# A nanobody against a helix-and-strand face: which side chains suit it?

How does a binder hold a surface that is greasy in one spot and charged in the next? The target is a DUF3887 domain-containing protein from Prevotellaceae, and the binder is a nanobody. Each structure and each verdict below is a prediction model's opinion of the interface; nothing here was measured in a laboratory.

Target sequence: MIELKHKKYIIGIVLFSALFMGCGQDHQARSLIKDFVKSDMSIEDFDILQWSDIQSAHFVSDSIIQVMRQRAVECRQVKPSTKYHQRTDDLKFIHVKYVTHKDTVKQTFYLDDAMTGIVSFKTD

Starting nanobody sequence: QVQLVESGGGLVQAGGSLRLSCAASGSSVSKNSMGWYRQAPGKERELVAAIYPKGGTKYADSVKGRFTISRDNAKNTVYLQMNSLKPEDTAVYYCNFVQLRSSSPDDEDKEYWGKGTPVTVSS

In silico complex, binder last:
Amino acid sequence: MIELKHKKYIIGIVLFSALFMGCGQDHQARSLIKDFVKSDMSIEDFDILQWSDIQSAHFVSDSIIQVMRQRAVECRQVKPSTKYHQRTDDLKFIHVKYVTHKDTVKQTFYLDDAMTGIVSFKTD
Amino acid sequence: QVQLVESGGGLVQAGGSLRLSCAASGSSVSKNSMGWYRQAPGKERELVAAIYPKGGTKYADSVKGRFTISRDNAKNTVYLQMNSLKPEDTAVYYCNFVQLRSSSPDDEDKEYWGKGTPVTVSS
Repeated sequence: MIELKHKKYIIGIVLFSALFMGCGQDHQARSLIKDFVKSDMSIEDFDILQWSDIQSAHFVSDSIIQVMRQRAVECRQVKPSTKYHQRTDDLKFIHVKYVTHKDTVKQTFYLDDAMTGIVSFKTD
Repeated sequence: QVQLVESGGGLVQAGGSLRLSCAASGSSVSKNSMGWYRQAPGKERELVAAIYPKGGTKYADSVKGRFTISRDNAKNTVYLQMNSLKPEDTAVYYCNFVQLRSSSPDDEDKEYWGKGTPVTVSS
């Protein structure tokens, strides 16, 4: 009985640690995106439906980033004064699907490799 | 595939004007973002002007008030009117076309460049 309880605690700790290690970068990226949607996009209420895995963006040039940033302004998704994080060479992206009271939204967010901030985004 | 053909470059005296043209084929200029970049020898390529699908424009600070980007959707062509040219405007000018993909998580955005048209502004 005591050995089974000890093994259960050890198994639980290992599983918990593995889940945290696997979710750490995902948690950072998802938190940054949710904050950006609320603050910079001024969407007060939304429900996340789906996240993709984090992937590396190999072919996103600085001109593509500039286009994404200006398209967001042109589509009135952000203000012209919106601040973005500077890109890194190893740029990351994640897709998100969420719902507002009116619409289902699908977007791709680009982040620096350390998950410090949003570099750009586009609406899918 | 998108193809871009620049024209209108050349040698001009300071204070003069040139109009650059970028004719696109394979996709519509009205639905995508287009721009002009320039690169002088030994310098990094820099944005000069851009035009976006809804008609918004952006200019480098060094060219504001002197350069105008415009688009003719019927000719599928983007123009750069360059007035009051300075020796500092001497560069190769490149047309840029960006097509943002809006489907499939694995799709990549597409970017196309022209071969460039040289502009020399003499004092």

Numbering runs straight along each chain, so it is not a standard antibody scheme.

The site centers on a target helix. Ile64, Val67 and Met68 offer a greasy patch, while Gln66, Gln70, Arg71 and Glu74 offer polar and charged groups. Beside it, strands present Phe93, His95, Tyr110 and Lys122, and loops add Phe59, Ser61 and Asp124. A good binder must bury grease against grease without leaving charges badly matched.

In the starting design, CDR2 lies along the Gln70–Glu74 end of the helix. CDR3 covers the greasy patch and reaches the strands. Each trial swaps two binder residues in the working design, the best so far. A pair that scores above it is carried forward; otherwise the working design stays unchanged.

## 1. Lys58Asp/Arg101Asp

What happens when two basic binder residues become acidic? In CDR2, Lys58 packs against target Gln70. In CDR3, Arg101 gives a backbone hydrogen bond to target Lys122.

Result: the design scores below the starting one. Asp58 only grazes Gln66 and Gln70, probably because its side chain is shorter than lysine's. Asp101 keeps the backbone bond, but binder Asp109 loses its salt bridge with Lys122, and Pro53 loses its packing on Arg71. New contacts from Pro105 and Asp106 do not make up the difference.

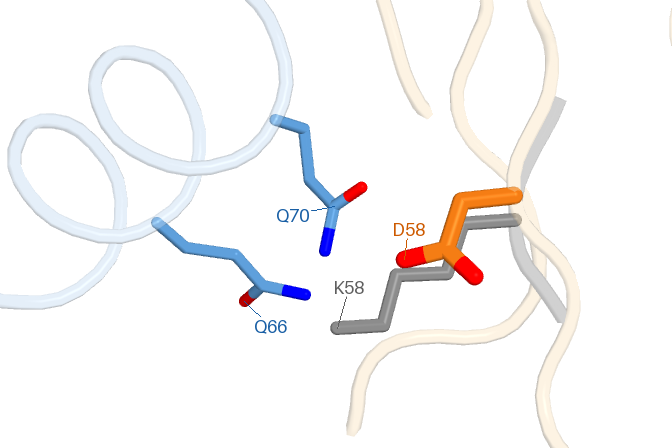
Close-up of Lys58Asp, with the old side chain gray, the new one orange and target Gln66 and Gln70 blue. Here and below, any dashes link polar atoms that lie close in one sampled model; the text counts only contacts that most of the models share.

## 2. Ser33Ala/Asn96Val

How much can two small polar residues matter? Ser33, in CDR1, packs on target Val67. Asn96, at the start of CDR3, makes only slight contact with Ser63.

Result: the pair is predicted to be severely damaging, and the model no longer settles on a way for the two proteins to dock. The modest contacts of the old residues do not explain so large a loss, and the two swaps cannot be separated.

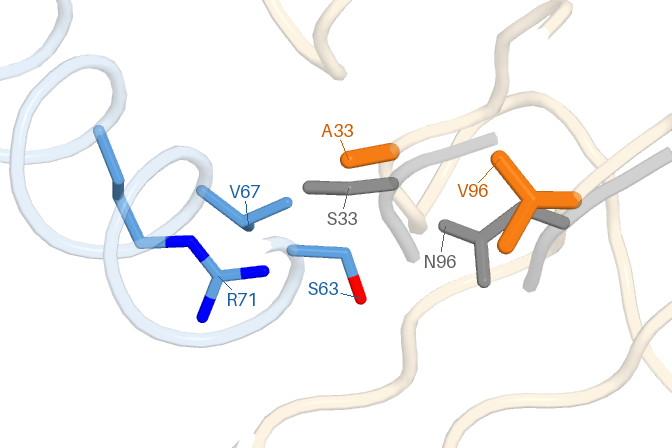
Close-up of Ser33Ala and Asn96Val, with target Ser63, Val67 and Arg71.

## 3. Ser33Tyr/Glu111Ile

Would more bulk and more grease serve better? Ser33 again starts out against Val67. Glu111, late in CDR3, hydrogen-bonds to target Ser61 and Ser63 and packs on Ile64.

Result: predicted affinity is far lower, with no dependable docking arrangement. One likely reason is that isoleucine's side chain cannot replace glutamate's hydrogen bonds to the serines, though Tyr33 may share the blame.

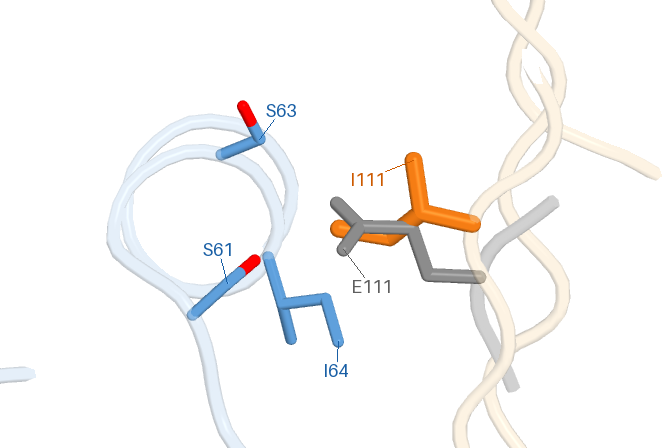
Close-up of Glu111Ile, with target Ser61, Ser63 and Ile64.

## 4. Lys58Gln/Glu111Lys

Does position 111 need an acid, or just something polar? Here Glu111, with its two serine partners, becomes a base, while Lys58, packed on Gln70, becomes neutral.

Result: the design comes out far behind in the prediction, and the model cannot place the binder with confidence. Reversing the charge at 111 is a plausible cause, but Gln58 came along and cannot be cleared.

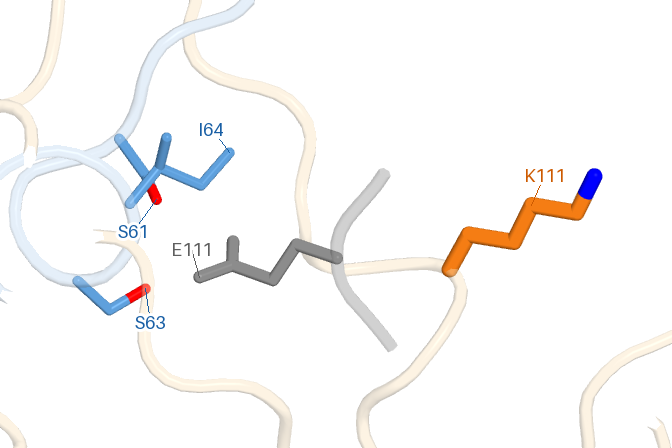
Close-up of Glu111Lys, the variant laid onto the earlier design's pose, with target Ser61, Ser63 and Ile64.

## 5. Pro53Lys/Glu108Ile

What should face an arginine? Pro53, in CDR2, packs on target Arg71. Glu108, in CDR3, packs on target Phe59.

Result: a predicted loss. Lys53 makes only glancing contact with Arg71 and Glu74, plausibly because two positive charges repel. Ile108 still packs on Phe59, and Leu100 now reaches Arg71, but Gly55 loses its backbone hydrogen bond to Glu74 and Lys58 its packing on Gln70.

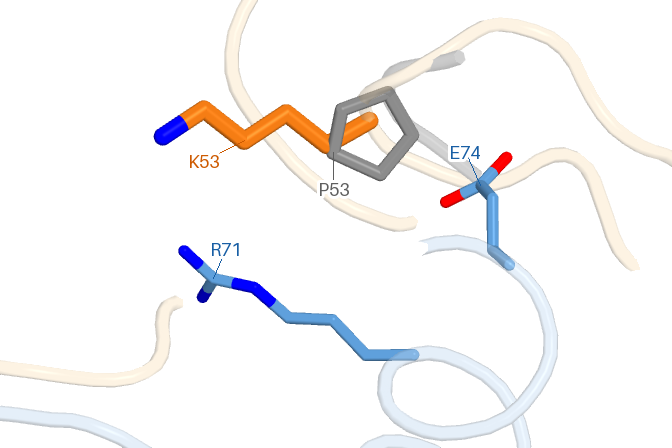
Close-up of Pro53Lys, with target Arg71 and Glu74.

## 6. Gly56Ser/Ser104Pro

Can a residue that works only through its backbone do more? Gly56, in CDR2, gives a backbone hydrogen bond to target Glu74. Ser104, in CDR3, has no lasting contact with the target.

Result: the design scores far above the previous best, and both swaps are carried forward. Ser56 keeps the backbone bond and adds a side-chain hydrogen bond and packing on Glu74, a natural match between a hydroxyl and an acid. Pro104 still has no steady contact, and Leu47 now packs on Gln66. The pair earns the gain together; neither share is known.

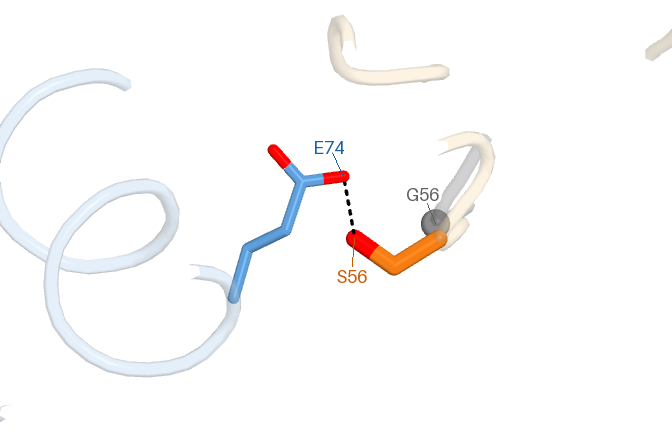
Close-up of Gly56Ser, with target Glu74.

## 7. Tyr52Phe/Pro105Ala

What is one hydroxyl worth? In the working design, Tyr52 hydrogen-bonds to target Gln66 and packs on Val67, Gln70 and Arg71. Pro105 packs on His95.

Result: predicted affinity is lower. Phe52 keeps the packing but, lacking the hydroxyl, loses the bond to Gln66, which may account for part of the drop. Ala105 no longer holds His95, and framework Tyr37 lets go of Ser63. Ser103 and Asp106 pick up new contacts without rescuing the design.

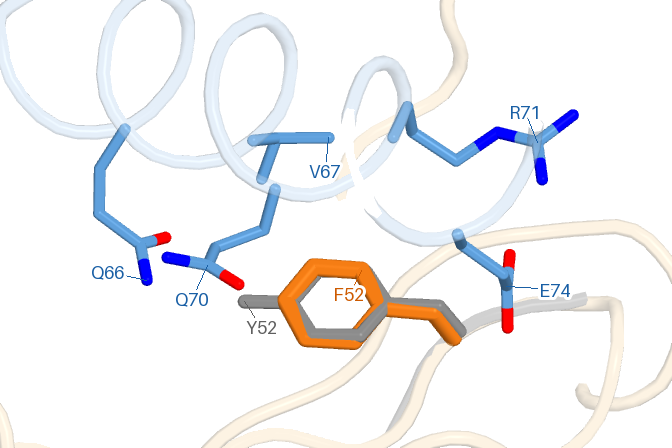
Close-up of Tyr52Phe, with target Gln66, Val67, Gln70, Arg71 and Glu74.

## 8. Tyr52Trp/Ser102Asn

If one aromatic ring packs well here, what of a larger one? Tyr52 has the contacts just described, and Ser102 packs on target Asp124.

Result: the pair is predicted to be highly damaging, and the docked arrangement becomes uncertain. Tryptophan's extra size may not fit where tyrosine did, although Asn102 could also contribute.

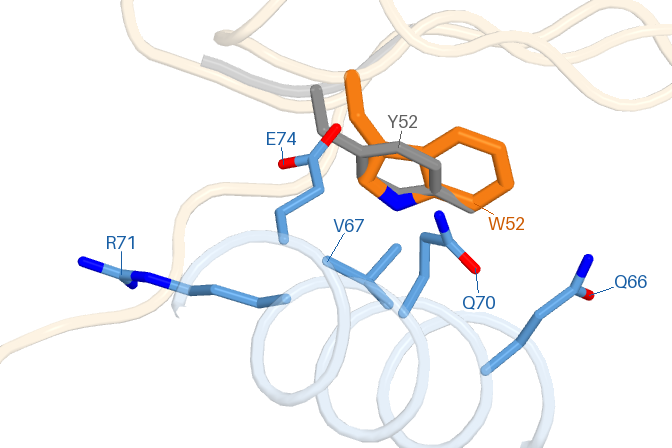
Close-up of Tyr52Trp, with target Gln66, Val67, Gln70, Arg71 and Glu74.

## 9. Lys54Asn/Arg101Trp

Must the residue at 54 be long? Lys54, in CDR2, gives Glu74 a backbone hydrogen bond and packs on it. Arg101 now has only light contact with Lys122.

Result: the design falls far below the working one, with no trustworthy pose. Asparagine is shorter than lysine and may cover Glu74 less well, but the bulky Trp101 is an equal suspect.

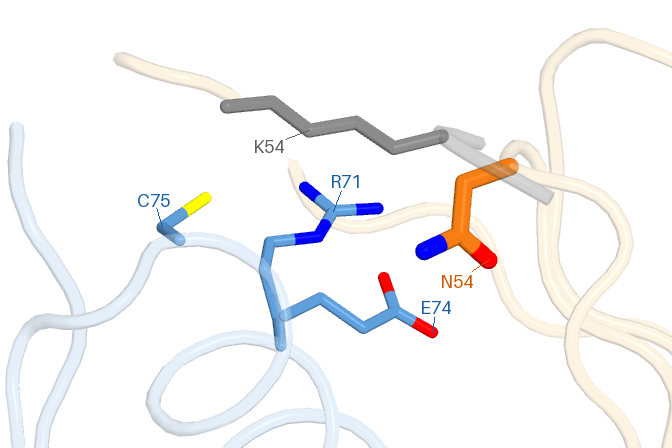
Close-up of Lys54Asn, with target Arg71, Glu74 and Cys75.

## 10. Val98Pro/Pro105Gly

How sensitive is CDR3 to its backbone? Val98 packs on target Ile64 and Val67, in the greasy patch, and Pro105 packs on His95.

Result: a large predicted loss, with the binder's placement left unresolved. Proline stiffens a chain and glycine loosens it, so the pair may disturb the loop's shape; which swap matters more is unknown.

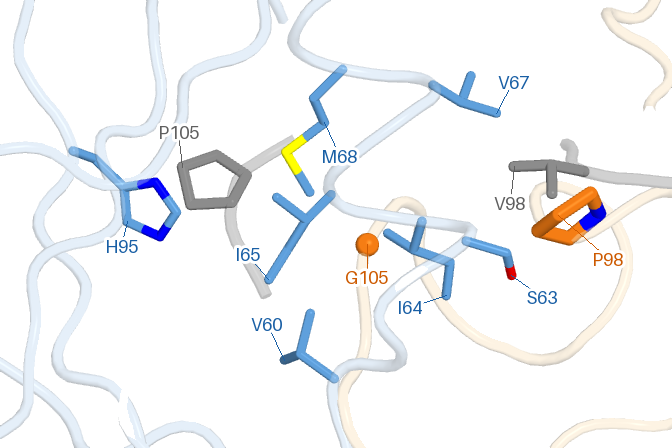
Close-up of Val98Pro and Pro105Gly, the variant laid onto the earlier design's pose, with target Val60, Ser63, Ile64, Ile65, Val67, Met68 and His95.

## 11. Ser33Gln/Leu100Tyr

Could polar groups work over the greasy patch? Ser33 packs on Val67, while Leu100 packs on both Val67 and Met68.

Result: the design comes out far behind, and no docking arrangement stands out. Tyrosine is larger and more polar than leucine, so it may suit this patch less well, but Gln33 is also present.

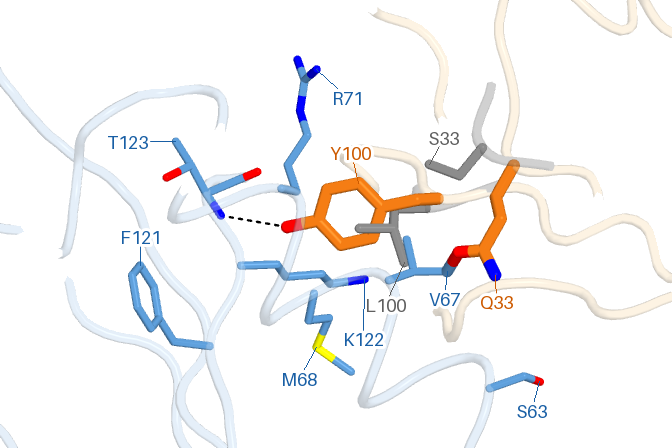
Close-up of Ser33Gln and Leu100Tyr, with target Ser63, Val67, Met68, Arg71, Phe121, Lys122 and Thr123.

## 12. Ser56Trp/Pro105Ser

Does position 56 want a small polar group or a broad surface? Ser56 holds Glu74 through backbone and side-chain hydrogen bonds as well as packing. Pro105 sits on His95.

Result: the design scores below the working one. Trp56 keeps the backbone bond and the packing but not the side-chain bond, a plausible part of the loss. Ser105 makes only faint contact with Phe93, Tyr110 and Lys122. Ser103 and Asp106 gain contacts, yet the total is still worse.

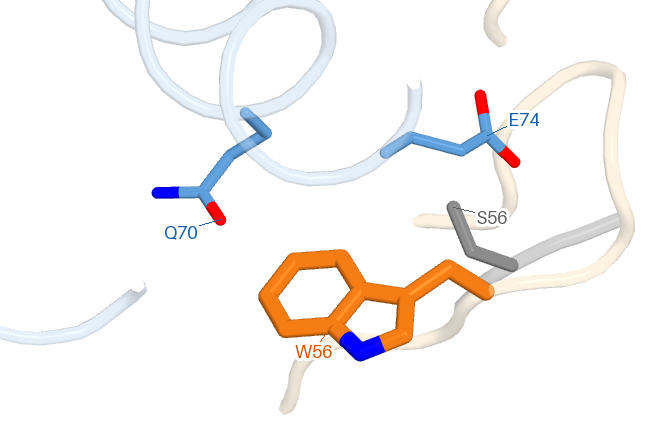
Close-up of Ser56Trp, with target Gln70 and Glu74.

## 13. Ser33Thr/Asp106Asn

What about the gentlest of changes? Threonine keeps serine's hydroxyl, and asparagine is close to aspartate in size. Ser33 packs on Val67; Asp106 lightly touches Gln55 and Phe93.

Result: predicted affinity is much lower, even though the model still gives a clear pose. Thr33 stays on Val67, and Asn106 still brushes Phe93. Elsewhere, Tyr37 loses Ser63, Tyr52 trades Val67 for Glu74, and Gly55 loses its backbone bond to Glu74. These losses fit the direction, but hardly explain the size.

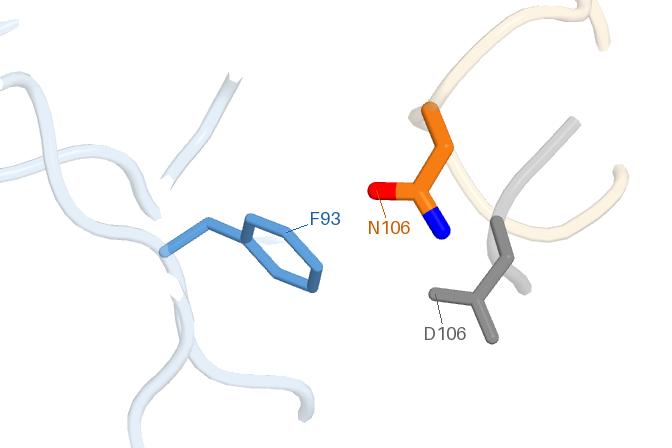
Close-up of Asp106Asn, the old binder laid onto the new pose, with target Phe93.

## 14. Tyr52Gln/Ser103Asp

Does position 52 need a ring at all? Tyr52 bonds to Gln66 and packs on Val67, Gln70 and Arg71. Ser103 has no steady contact with the target.

Result: the swaps are predicted to be tolerated, scoring level with the working design, which is not replaced. Gln52 hydrogen-bonds to Gln70 and packs on Gln70, Arg71 and Glu74, so one polar arrangement may stand in for another. Asp103 touches nothing steadily, while Ser33, Ser56 and Leu100 gain contacts on the helix.

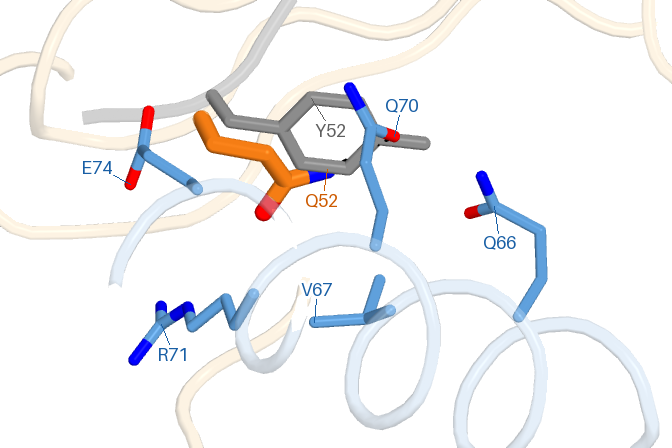
Close-up of Tyr52Gln, with target Gln66, Val67, Gln70, Arg71 and Glu74.

## 15. Lys54Asn/Ser102Tyr

What does Asn54 do with a different partner? Lys54 still holds Glu74 by its backbone and by packing, and Ser102 packs on Asp124.

Result: the pair is predicted to be very damaging, and again the model finds no reliable pose. Asn54 has now appeared in two such failures, which raises suspicion that it is too short here, but each time a bulky aromatic came with it.

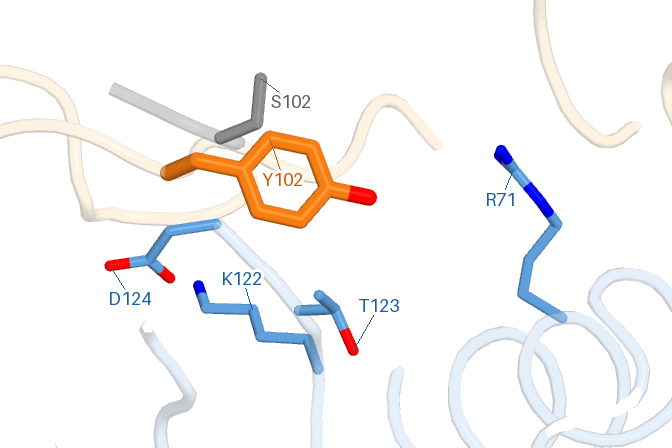
Close-up of Ser102Tyr, with target Arg71, Lys122, Thr123 and Asp124.

## 16. Pro53Tyr/Pro105His

Can aromatic rings replace two prolines? Pro53 packs on Arg71, and Pro105 on His95.

Result: the design comes out behind in the prediction. Tyr53 still packs on Arg71 and adds a backbone hydrogen bond to Glu74, while His105 just brushes His95 and Lys122. Leu47 loses Gln66 and Lys58 loses Gln70, but Ser56, Leu100 and Ser103 gain contacts. On balance, the contacts do not explain the loss.

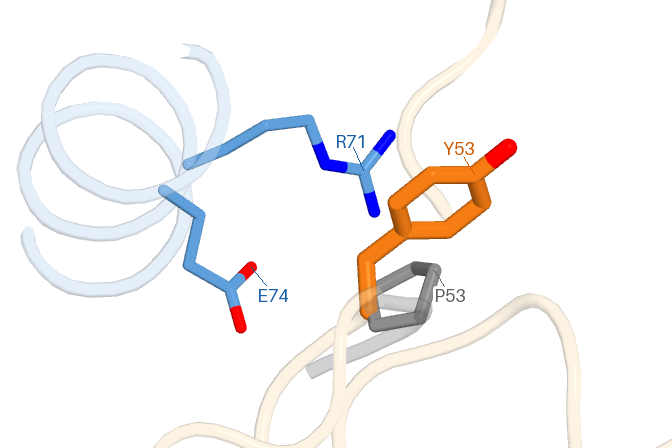
Close-up of Pro53Tyr, with target Arg71 and Glu74.

## 17. Pro105Tyr/Glu111Asp

What if 105 takes a different ring and 111 a shorter acid? Pro105 packs on His95; Glu111 bonds to Ser61 and Ser63 and packs on Ile64.

Result: a predicted gain, and both swaps join the working design. Asp111 retains every one of glutamate's contacts, as a matching acid plausibly would. Tyr105 touches His95 only lightly, so the contacts do not show where the improvement comes from.

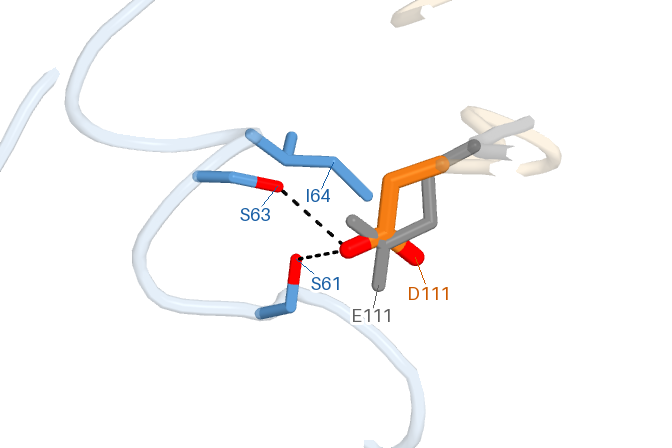
Close-up of Glu111Asp, with target Ser61, Ser63 and Ile64.

## 18. Lys54Leu/Asp107Gly

Does position 54 need its charge, and does CDR3 need this acid? Lys54 makes its usual contacts with Glu74. Asp107 hydrogen-bonds to and packs on Tyr110, and forms a salt bridge with Lys122.

Result: the pair is predicted to be advantageous, and both swaps are carried forward. Leu54 keeps the backbone bond and the packing, suggesting that side-chain bulk matters more here than charge. Gly107 gives up all of Asp107's contacts, while Pro104 now packs on Phe93. That trade does not plainly explain the gain.

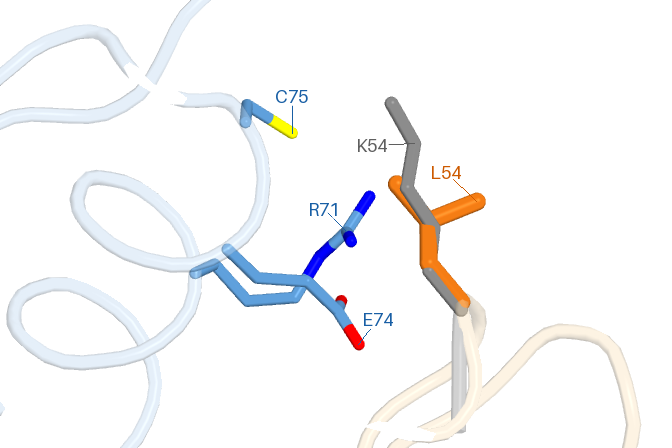
Close-up of Lys54Leu, with target Arg71, Glu74 and Cys75.

## The best design

This last working design is the overall best, and it scores far above the start. It carries Lys54Leu, Gly56Ser, Ser104Pro, Pro105Tyr, Asp107Gly and Glu111Asp.

Final nanobody sequence: QVQLVESGGGLVQAGGSLRLSCAASGSSVSKNSMGWYRQAPGKERELVAAIYPLGSTKYADSVKGRFTISRDNAKNTVYLQMNSLKPEDTAVYYCNFVQLRSSPYDGEDKDYWGKGTPVTVSS

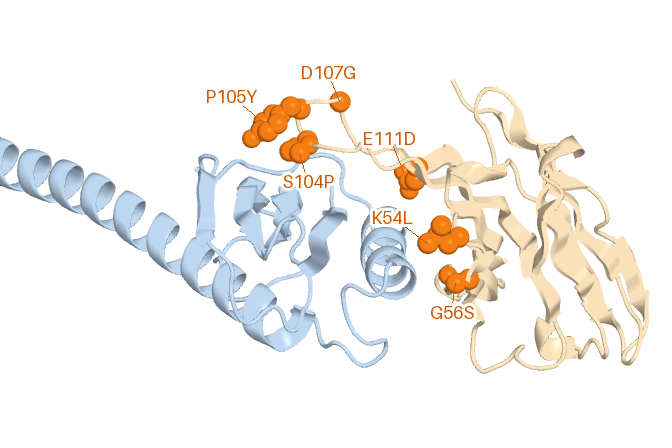
The whole final complex, target pale blue and binder pale orange, with the side chains that differ from the start as orange spheres.

## What this target wants from a binder

The predictions favor a CDR2 that grips Glu74 through the backbone at 54, 55 and 56. Position 54 favors a side chain with enough bulk to pack, and leucine does well; asparagine fails in both its pairs. Position 56 favors small, polar serine over tryptophan. At 52, tyrosine or glutamine serves, while phenylalanine and tryptophan appear in losing pairs. Proline at 53 and lysine at 58 remain the safer choices, since their tested replacements all came in losing pairs.

Over the greasy patch of Ile64, Val67 and Met68, the predictions favor keeping Val98 and Leu100. Ser33 looks sensitive: alanine, tyrosine, glutamine and threonine all came with large losses, though never alone.

At 111, a short acid that reaches Ser61 and Ser63 is favored, and isoleucine and lysine are best avoided. Asp109 is worth keeping for its salt bridge with Lys122. Ser102, beside Asp124, has no successful replacement so far. At 105, tyrosine belongs to a winning pair, while alanine, glycine, serine and histidine belong to losing ones. Pro104 and Gly107 also arrived in winning pairs, but their own shares remain untested.

The broad lesson is to match grease with grease, meet Glu74 with backbone bonds and a small hydroxyl, and keep extra positive charge away from Arg71.